A patch that mixes charged and nonpolar side chains poses a double problem for an antibody, which must cover the greasy groups closely without leaving nearby charges stripped of water and unpaired. The site studied here, on a cupredoxin-like protein from Gammaproteobacteria, was such a patch, with lysines and glutamates on strands and loops beside proline, isoleucine and phenylalanine.

The target sequence: MSTRMIRIFAFAAACVAVAAQADELPAYKLTVTDAGFEPSTLEVTAGQRFRLDVTNASKAPIEFESKPLKKEKIIAAGASTTLEFQALKPGGYKFVNEFRETEKAGQGEIVAH

The starting antibody Fv: VH: QVQLVQSGAEVKKPGSSVKVSCKASGGTISLSDVSWVRQAPGQGLEWMGSINDDRGTTNYAQKFQGRVTITADESTSTAYMELSSLRSEDTAVYYCARIRHRSFSHWGQGTLVTVSS VL: DIQMTQSPSSVSASVGDRVTITCRASQGDDMIVNWYQQKPGKAPKLLIYAWVLLDSGVPSRFSGSGSGTDFTLTISSLQPEDFATYYCQQFYSTYTFGQGTKVEIK

Here is the predicted structure of the unmutated complex.
Amino acid sequence: MSTRMIRIFAFAAACVAVAAQADELPAYKLTVTDAGFEPSTLEVTAGQRFRLDVTNASKAPIEFESKPLKKEKIIAAGASTTLEFQALKPGGYKFVNEFRETEKAGQGEIVAH
Amino acid sequence: QVQLVQSGAEVKKPGSSVKVSCKASGGTISLSDVSWVRQAPGQGLEWMGSINDDRGTTNYAQKFQGRVTITADESTSTAYMELSSLRSEDTAVYYCARIRHRSFSHWGQGTLVTVSS
Amino acid sequence: DIQMTQSPSSVSASVGDRVTITCRASQGDDMIVNWYQQKPGKAPKLLIYAWVLLDSGVPSRFSGSGSGTDFTLTISSLQPEDFATYYCQQFYSTYTFGQGTKVEIK
């Protein structure tokens, strides 16, 4: 019986704890359908880092793009991704599906309060 | 109709550097997102690096890190790629390409760089 | 860097044939896959971006498919102007091309 086995197990538990801390950022959901972004206006807490879980439930690839937030991600039809954002000052931050940027369905906004 | 026009062919000695230019013409477009790709004779395409935003953020292939420098001059709509410490295996056609949607939508005509002793 | 392995290295085909070119990534999720055509002495031309989207002016006989690590370019009915070399390309954080597939006249 080796005390080294117990130390290896404790190290593995520490690795799990680190992963759990990374998942504790406030998470918001954004779904893309053929009709557009749901919600089209996403309200977040200002001054706090956050995650955005984006699911592309539409039938085509999309490109999530926000120039004010310096984010760009192309997402396959039926796929999901997680985007991380720095803390935002209060205000509105536009985003688009760049493949449909001239359509109302391709437009949205993050509002930080 | 956007066209990318590259500088002319060059012959270089080993150990020297080359700087290739890439100018956008035929439109009012910024070259803030440009990639550089080379192709040795009879070989495939090899990505070298890119410049990807208005602040000049660069991203280089690991193979070229430390030898390649990519810059852009927005006032002249011109991008540049400089490759230093040239070797004979750097003999290739060098292309610039505009990046849109994480793809290379428009390509320059290519610049042949020959490195010979 | 993610490696992209194309197969076959070349294919000999006749006008009207269906041609399938595959590209396998060495690892990874979330990579974007694009396809390019290159004719001798010319710059490459974008065919397909974002896995499946045809670039402007690209004929509908070209299509892209695949997911995970396996991706395919299909030419449903080969035309004389389609004899060229084809490259897949991935993007995850850097760009990597496959080694190319030459489509030749049989």

Every structure and every judgement about binding below was computed, and none was measured. Residues are numbered sequentially along each chain, not by an antibody scheme. Binder residues carry the label VH or VL, and unlabelled ones belong to the target. Each trial was made on the template, the best design up to that point, and compared with it.

## Trial 1: VL D30E/A50S/L53D

In the starting design, VL Asp30 in CDR-L1 formed a salt bridge with Lys73, while VL Ala50 and VL Leu53 in CDR-L2 both rested against Pro61 and Phe99. Changing all three gave a far poorer predicted binder, and the template stayed.

No reliable complex emerged, so the new contacts were unknown. A hydroxyl and a carboxylate would be costly to bury against two nonpolar rings, a plausible cause, though the changes were not separated.

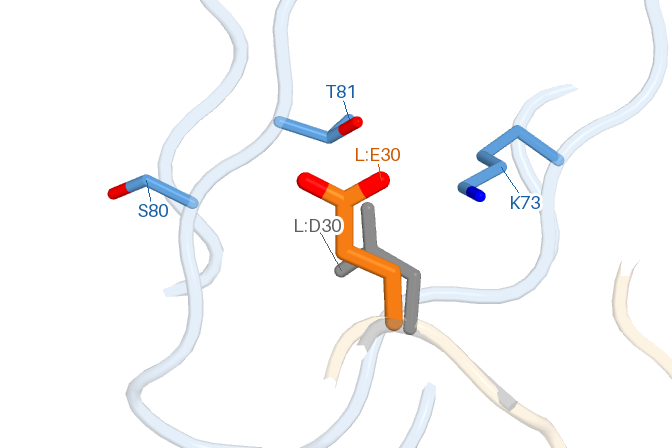
VL D30E overlaid on the template's pose near Lys73, Ser80 and Thr81, with the old side chain gray, the new one orange and target residues blue. Only one of the repeated predictions is pictured each time, with dashes for its possible hydrogen bonds; the text goes by what most predictions agree on, which may be fewer bonds.

## Trial 2: VH T57S and VL D30N

VH Thr57 in CDR-H2 had no lasting contact with the target, whereas VL Asp30 was paired with Lys73. Predicted affinity was essentially unchanged, and neither change was kept.

Neither VH Ser57 nor VL Asn30 held a steady contact. Asparagine keeps the shape of aspartate without its charge, so the lost salt bridge appeared to be worth little.

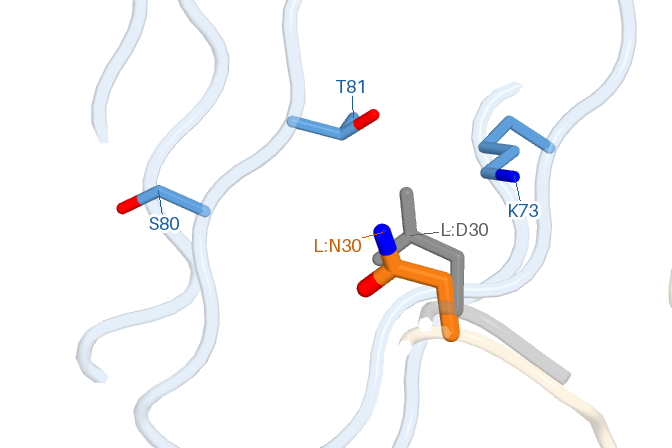
VL D30N beside Lys73, Ser80 and Thr81.

## Trial 3: VL D30N/I32L/A50I

Besides the partner of Lys73, this trial altered VL Ile32, which lay against Ile74, and VL Ala50, which touched Pro61 and Phe99. The combination was expected to reduce affinity greatly and was discarded.

The variant could not be placed on the target with confidence. Since VL D30N had been tolerated, suspicion fell on the other two changes. Isoleucine may have overfilled the space of an alanine, or the differently branched leucine may have fitted Ile74 badly.

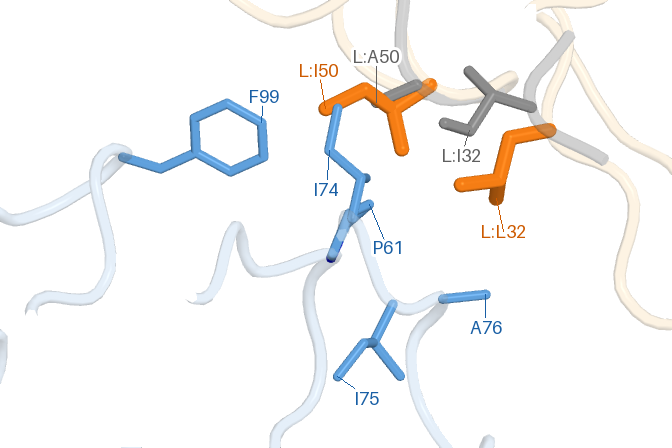
VL I32L/A50I overlaid on the template's pose, with Pro61, Ile74, Ile75, Ala76 and Phe99.

## Trial 4: VL L53F

VL Leu53 made nonpolar contact with both Pro61 and Phe99. With phenylalanine in its place, the antibody was a much poorer predicted binder, so leucine remained.

This single change was enough to leave no dependable binding mode. Aromatic rings often pair well with proline and phenylalanine, but here the larger, flatter side chain probably could not be accommodated. Hydrophobicity alone did not suffice.

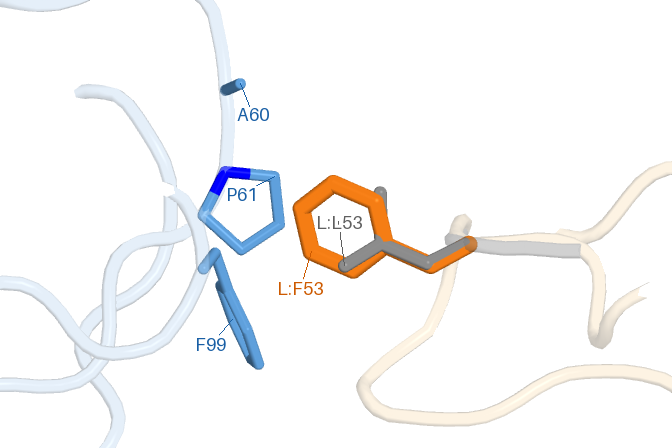
VL L53F overlaid on the template's pose near Ala60, Pro61 and Phe99.

## Trial 5: VH R102H and VL D30W/L53G

VH Arg102 in CDR-H3 formed a salt bridge with Glu72 and leaned on Ile74. VL Asp30 paired with Lys73, and VL Leu53 covered Pro61 and Phe99. The three changes together were expected to reduce affinity sharply, and the template stood.

Again there was no trustworthy structure to inspect. Glycine would remove the leucine's packing entirely, but the loss of an arginine and the arrival of a bulky tryptophan could also have contributed.

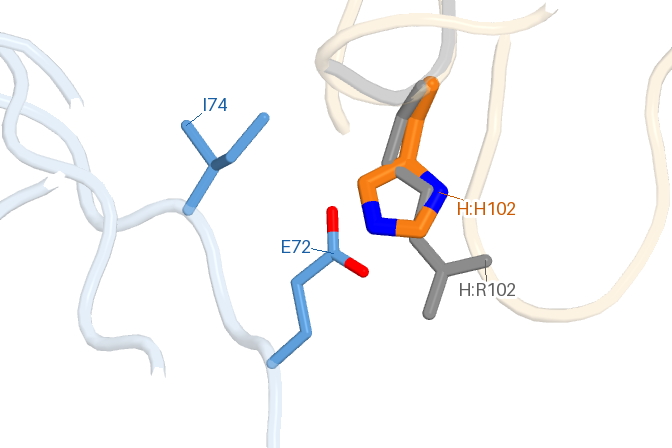
VH R102H overlaid on the template's pose beside Glu72 and Ile74.

## Trial 6: VL D30N

Here VL Asp30, the salt-bridge partner of Lys73, was changed on its own. The variant was neither a better nor a poorer predicted binder and was not adopted.

The asparagine made no persistent contact. This supported the reading of trial 2: an ion pair may add little when water solvates the separated charges about as well as they stabilize each other.

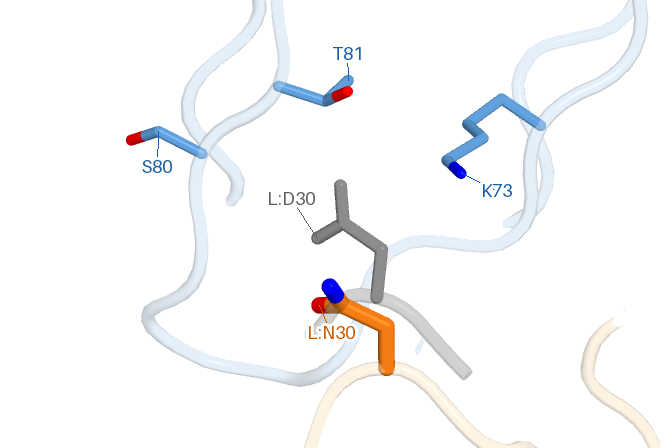
VL D30N with Lys73, Ser80 and Thr81 nearby.

## Trial 7: VH R102I and VL V52F

VH Arg102 spanned Glu72 and Ile74, and VL Val52 in CDR-L2 touched Pro61. A far poorer predicted binder resulted, leaving the template as it was.

The modelling settled on no credible complex. Isoleucine could not preserve the salt bridge, and phenylalanine may have crowded Pro61, but the two effects could not be told apart.

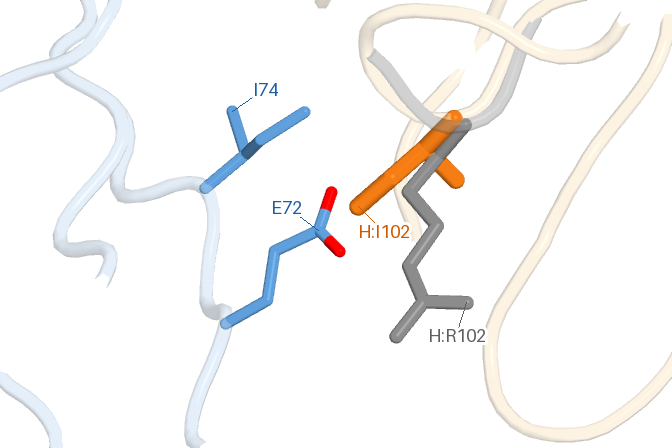
VH R102I overlaid on the template's pose next to Glu72 and Ile74.

## Trial 8: VH R55H and VL I32L/Y49L

VH Arg55 in CDR-H2 stood close to the like charge of Lys70. VL Ile32 met Ile74, and the framework residue VL Tyr49 lay against Phe99. These changes were expected to reduce affinity severely, and none was retained.

The binding geometry became uncertain. Histidine should have eased the repulsion, so lost aromatic packing on Phe99 or a misfit at Ile74 seemed likelier causes. VL I32L had now appeared in two unfavorable variants, though never alone.

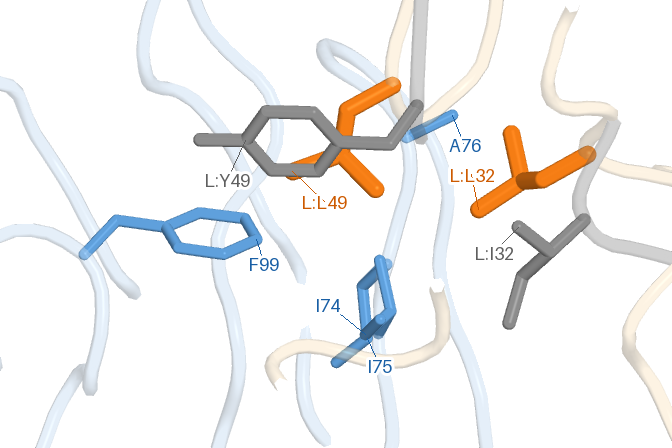
VL I32L/Y49L overlaid on the template's pose, with Ile74, Ile75, Ala76 and Phe99.

## Trial 9: VL D30N/I32V

Both changes lay in CDR-L1, where VL Asp30 paired with Lys73 and VL Ile32 contacted Ile74. This variant was a better predicted binder and became the template.

VL Asn30 only grazed Lys73 and Ser80, while VL Val32 kept the contact with Ile74. Because D30N alone had been neutral, the gain pointed to valine, by itself or together with the asparagine. Valine retains the β-branch of isoleucine with one carbon fewer, which may have allowed a more comfortable fit.

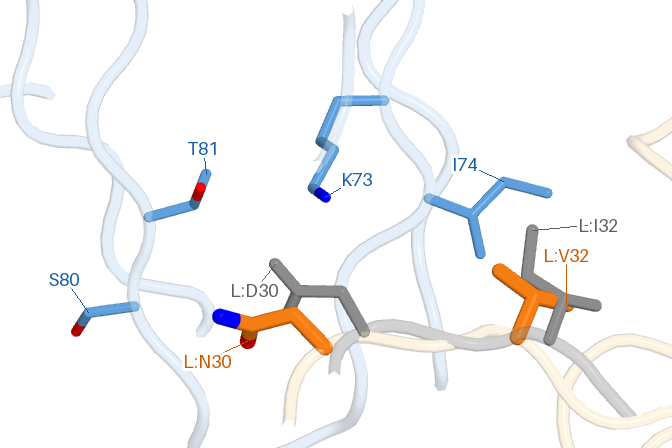
VL D30N/I32V near Lys73, Ile74, Ser80 and Thr81.

## Trial 10: VH D33Y

VH Asp33 in CDR-H1 had no regular partner on the target. Tyrosine there was expected to reduce affinity, and the aspartate was kept.

The tyrosine found no partner either, so contacts with the target did not explain the loss.

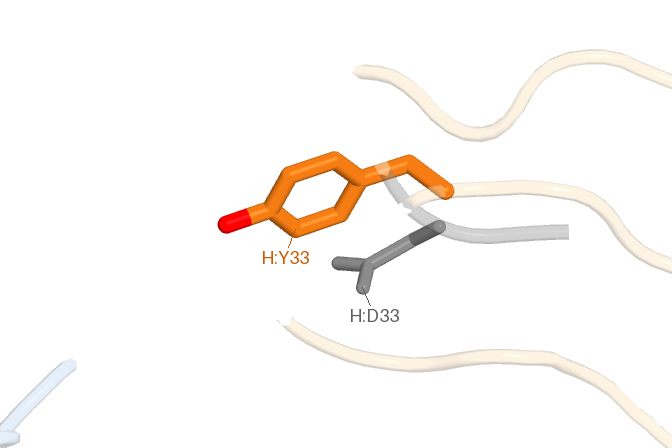
VH D33Y, with no target residue close enough to be drawn.

## Trial 11: VH R102H

VH Arg102, still bridging to Glu72 and lying on Ile74, was now changed alone. The histidine variant was a poorer predicted binder and was set aside.

VH His102 touched both residues but formed no salt bridge. Elsewhere, VH Arg55 came to rest on Lys70, and VL Ala50 lost contact with Pro61. Shorter and mostly uncharged, histidine probably could not replace the polar interaction that arginine made with Glu72.

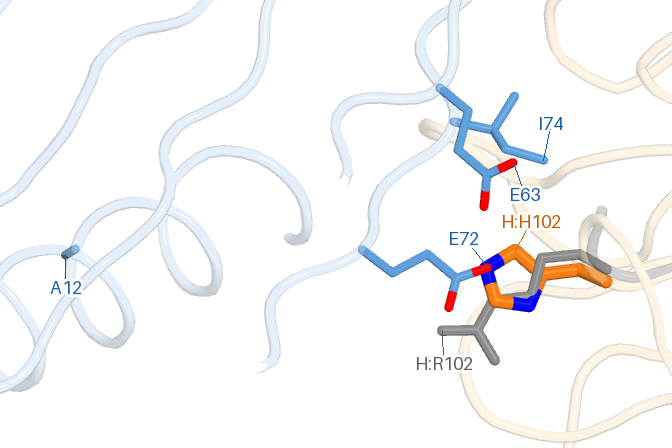
VH R102H with Ala12, Glu63, Glu72 and Ile74.

## Trial 12: VH R102E and VL Y49K/S93V

VH Arg102 engaged Glu72 and Ile74, VL Tyr49 contacted Phe99, and VL Ser93 in CDR-L3 had no steady contact. Together the changes were expected to reduce affinity by a wide margin, so the template was unchanged.

No convincing complex was obtained. Glutamate would face the like charge of Glu72, and lysine would replace an aromatic partner of Phe99 with a charged one. Either might account for the result.

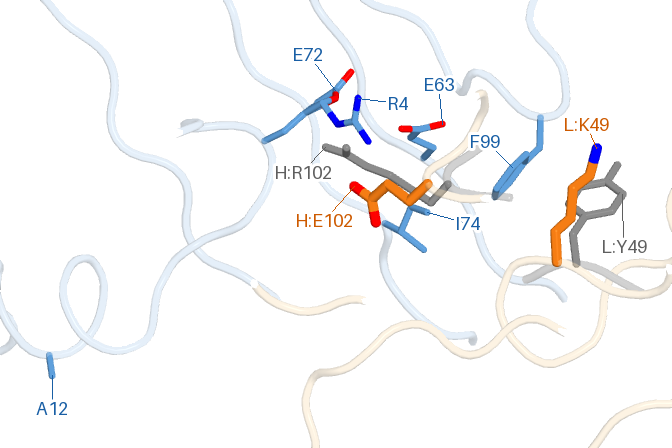
VH R102E and VL Y49K, with Arg4, Ala12, Glu63, Glu72, Ile74 and Phe99.

## Trial 13: VH R55F

VH Arg55 had begun with its positive charge close to that of Lys70. Replacing it with phenylalanine was expected to enhance affinity, and the change was carried forward.

The ring settled against Lys70 and Lys71. Lysine has a long hydrocarbon stem that can pack on an aromatic face, so the change probably traded repulsion for useful contact. The gain came even though VH Asp33 now lay near the like-charged Glu72 and VL Ala50 no longer touched Phe99.

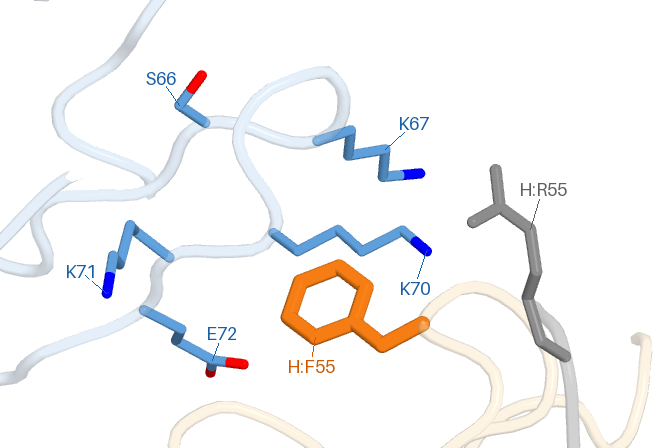
VH R55F, with the earlier binder overlaid on the new pose, among Ser66, Lys67, Lys70, Lys71 and Glu72.

## Trial 14: VH R102L

In the new template, VH Arg102 made a hydrogen bond to the backbone of Glu72 and lay against Glu72 and Ile74. Leucine gave a poorer predicted binder, and the template was retained.

VH Leu102 preserved the packing but could not form the hydrogen bond. VH Phe55 also slipped off Lys71, and VH Asp33 moved away from Glu72. As with histidine, losing a polar link to Glu72 was a likely cost.

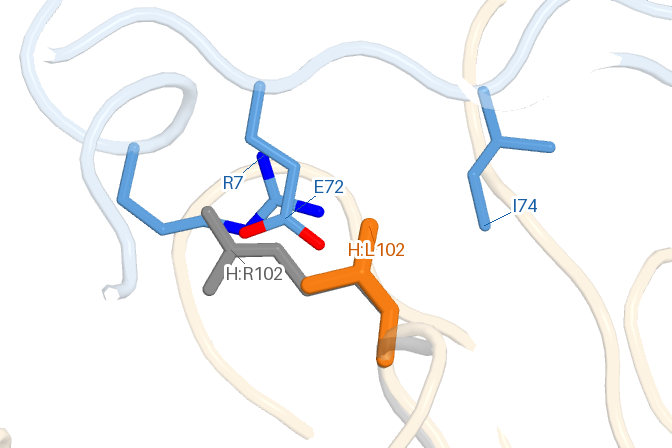
VH R102L, with the earlier binder overlaid on the new pose, near Arg7, Glu72 and Ile74.

## Trial 15: VH G56D/R102L and VL Y92D

VH Gly56 in CDR-H2 had no lasting contact, VH Arg102 held the backbone of Glu72 and touched Ile74, and VL Tyr92 in CDR-L3 brushed Lys73. The triple variant was a better predicted binder and took over as the template.

VH Asp56 formed a salt bridge with Lys70, and VH Phe55 extended its contact to Glu72. VH Leu102 lay on Glu72 and Ile74, while VL Asp92 remained only marginally in touch with Lys73. Since R102L alone had been unfavorable, the aspartates presumably offset its cost or altered its setting. The new salt bridge was the most visible explanation, but it was never tested alone.

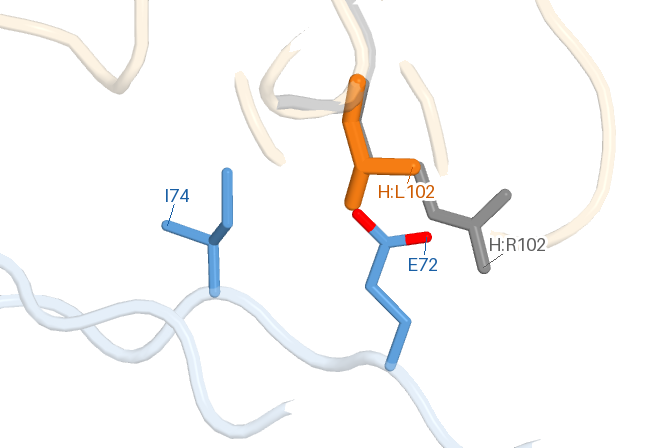
VH R102L, with the earlier binder overlaid on the new pose, beside Glu72 and Ile74.

## Trial 16: VH S103A

VH Ser103 in CDR-H3 made no consistent contact with the target. Alanine left the expected affinity about where it was and was not taken up.

It too stayed clear of the target, which suggested that the hydroxyl contributed little.

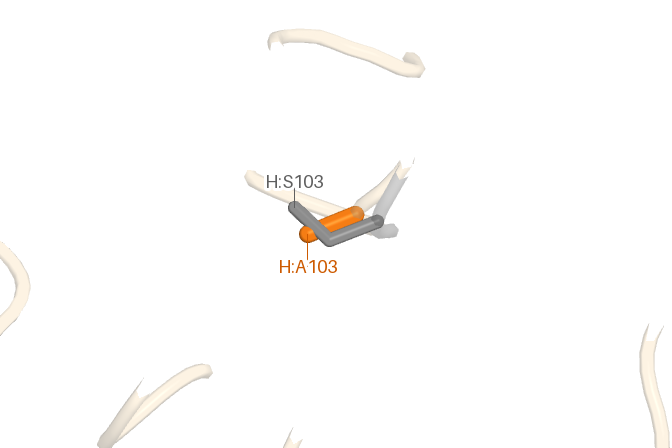
VH S103A, with no target residue near enough to be shown.

## What the site asks of a binder

The best design was that of trial 15, carrying VH R55F/G56D/R102L and VL D30N/I32V/Y92D. It was a far better predicted binder than the starting antibody, and its interface was modelled with confidence.

The final sequence: VH: QVQLVQSGAEVKKPGSSVKVSCKASGGTISLSDVSWVRQAPGQGLEWMGSINDDFDTTNYAQKFQGRVTITADESTSTAYMELSSLRSEDTAVYYCARIRHLSFSHWGQGTLVTVSS VL: DIQMTQSPSSVSASVGDRVTITCRASQGDNMVVNWYQQKPGKAPKLLIYAWVLLDSGVPSRFSGSGSGTDFTLTISSLQPEDFATYYCQQFDSTYTFGQGTKVEIK

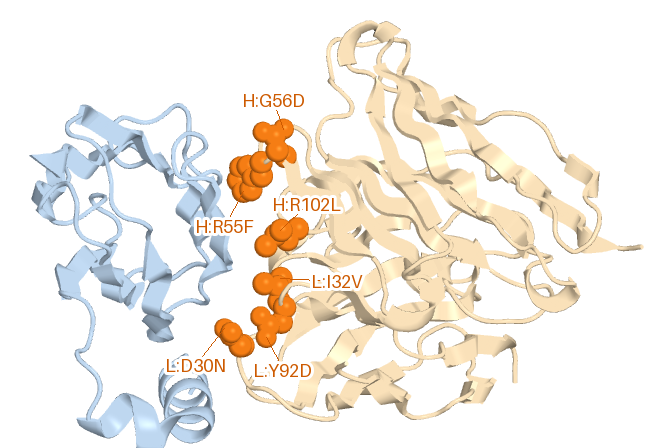
The whole final complex, with the target pale blue, the binder pale orange and the side chains that differ from the start as orange spheres.

The predictions favored a closely fitted nonpolar surface over Pro61, Ile74 and Phe99. VL Tyr49 and VL Leu53 covered Phe99, VL Ala50, Val52 and Leu53 met Pro61, and VL Trp51 reached from Pro61 to Ile74, Ile75 and Ala76. A compact valine suited VL position 32. VH His101 hydrogen-bonded to Glu63 and lay against Glu98 and Phe99, although neither it nor VL Trp51 was varied.

At the lysine-rich part of the site, the predictions favored an aromatic ring flanked by acids. VH Phe55 lay across Lys67, Lys70, Lys71 and Glu72, while VH Asp54 paired with Lys67 and VH Asp56 with Lys70. At VH position 102, arginine outperformed histidine and leucine as single changes, and leucine was carried forward only with the two added aspartates. The salt bridge from VL position 30 to Lys73 appeared dispensable.

The predictions argued against arginine facing Lys70, phenylalanine at VL position 53 and tyrosine at VH position 33. Less certainly, since such changes came only in combinations, they also disfavored polar groups or altered bulk elsewhere against Pro61 and Phe99, and leucine at VL position 32.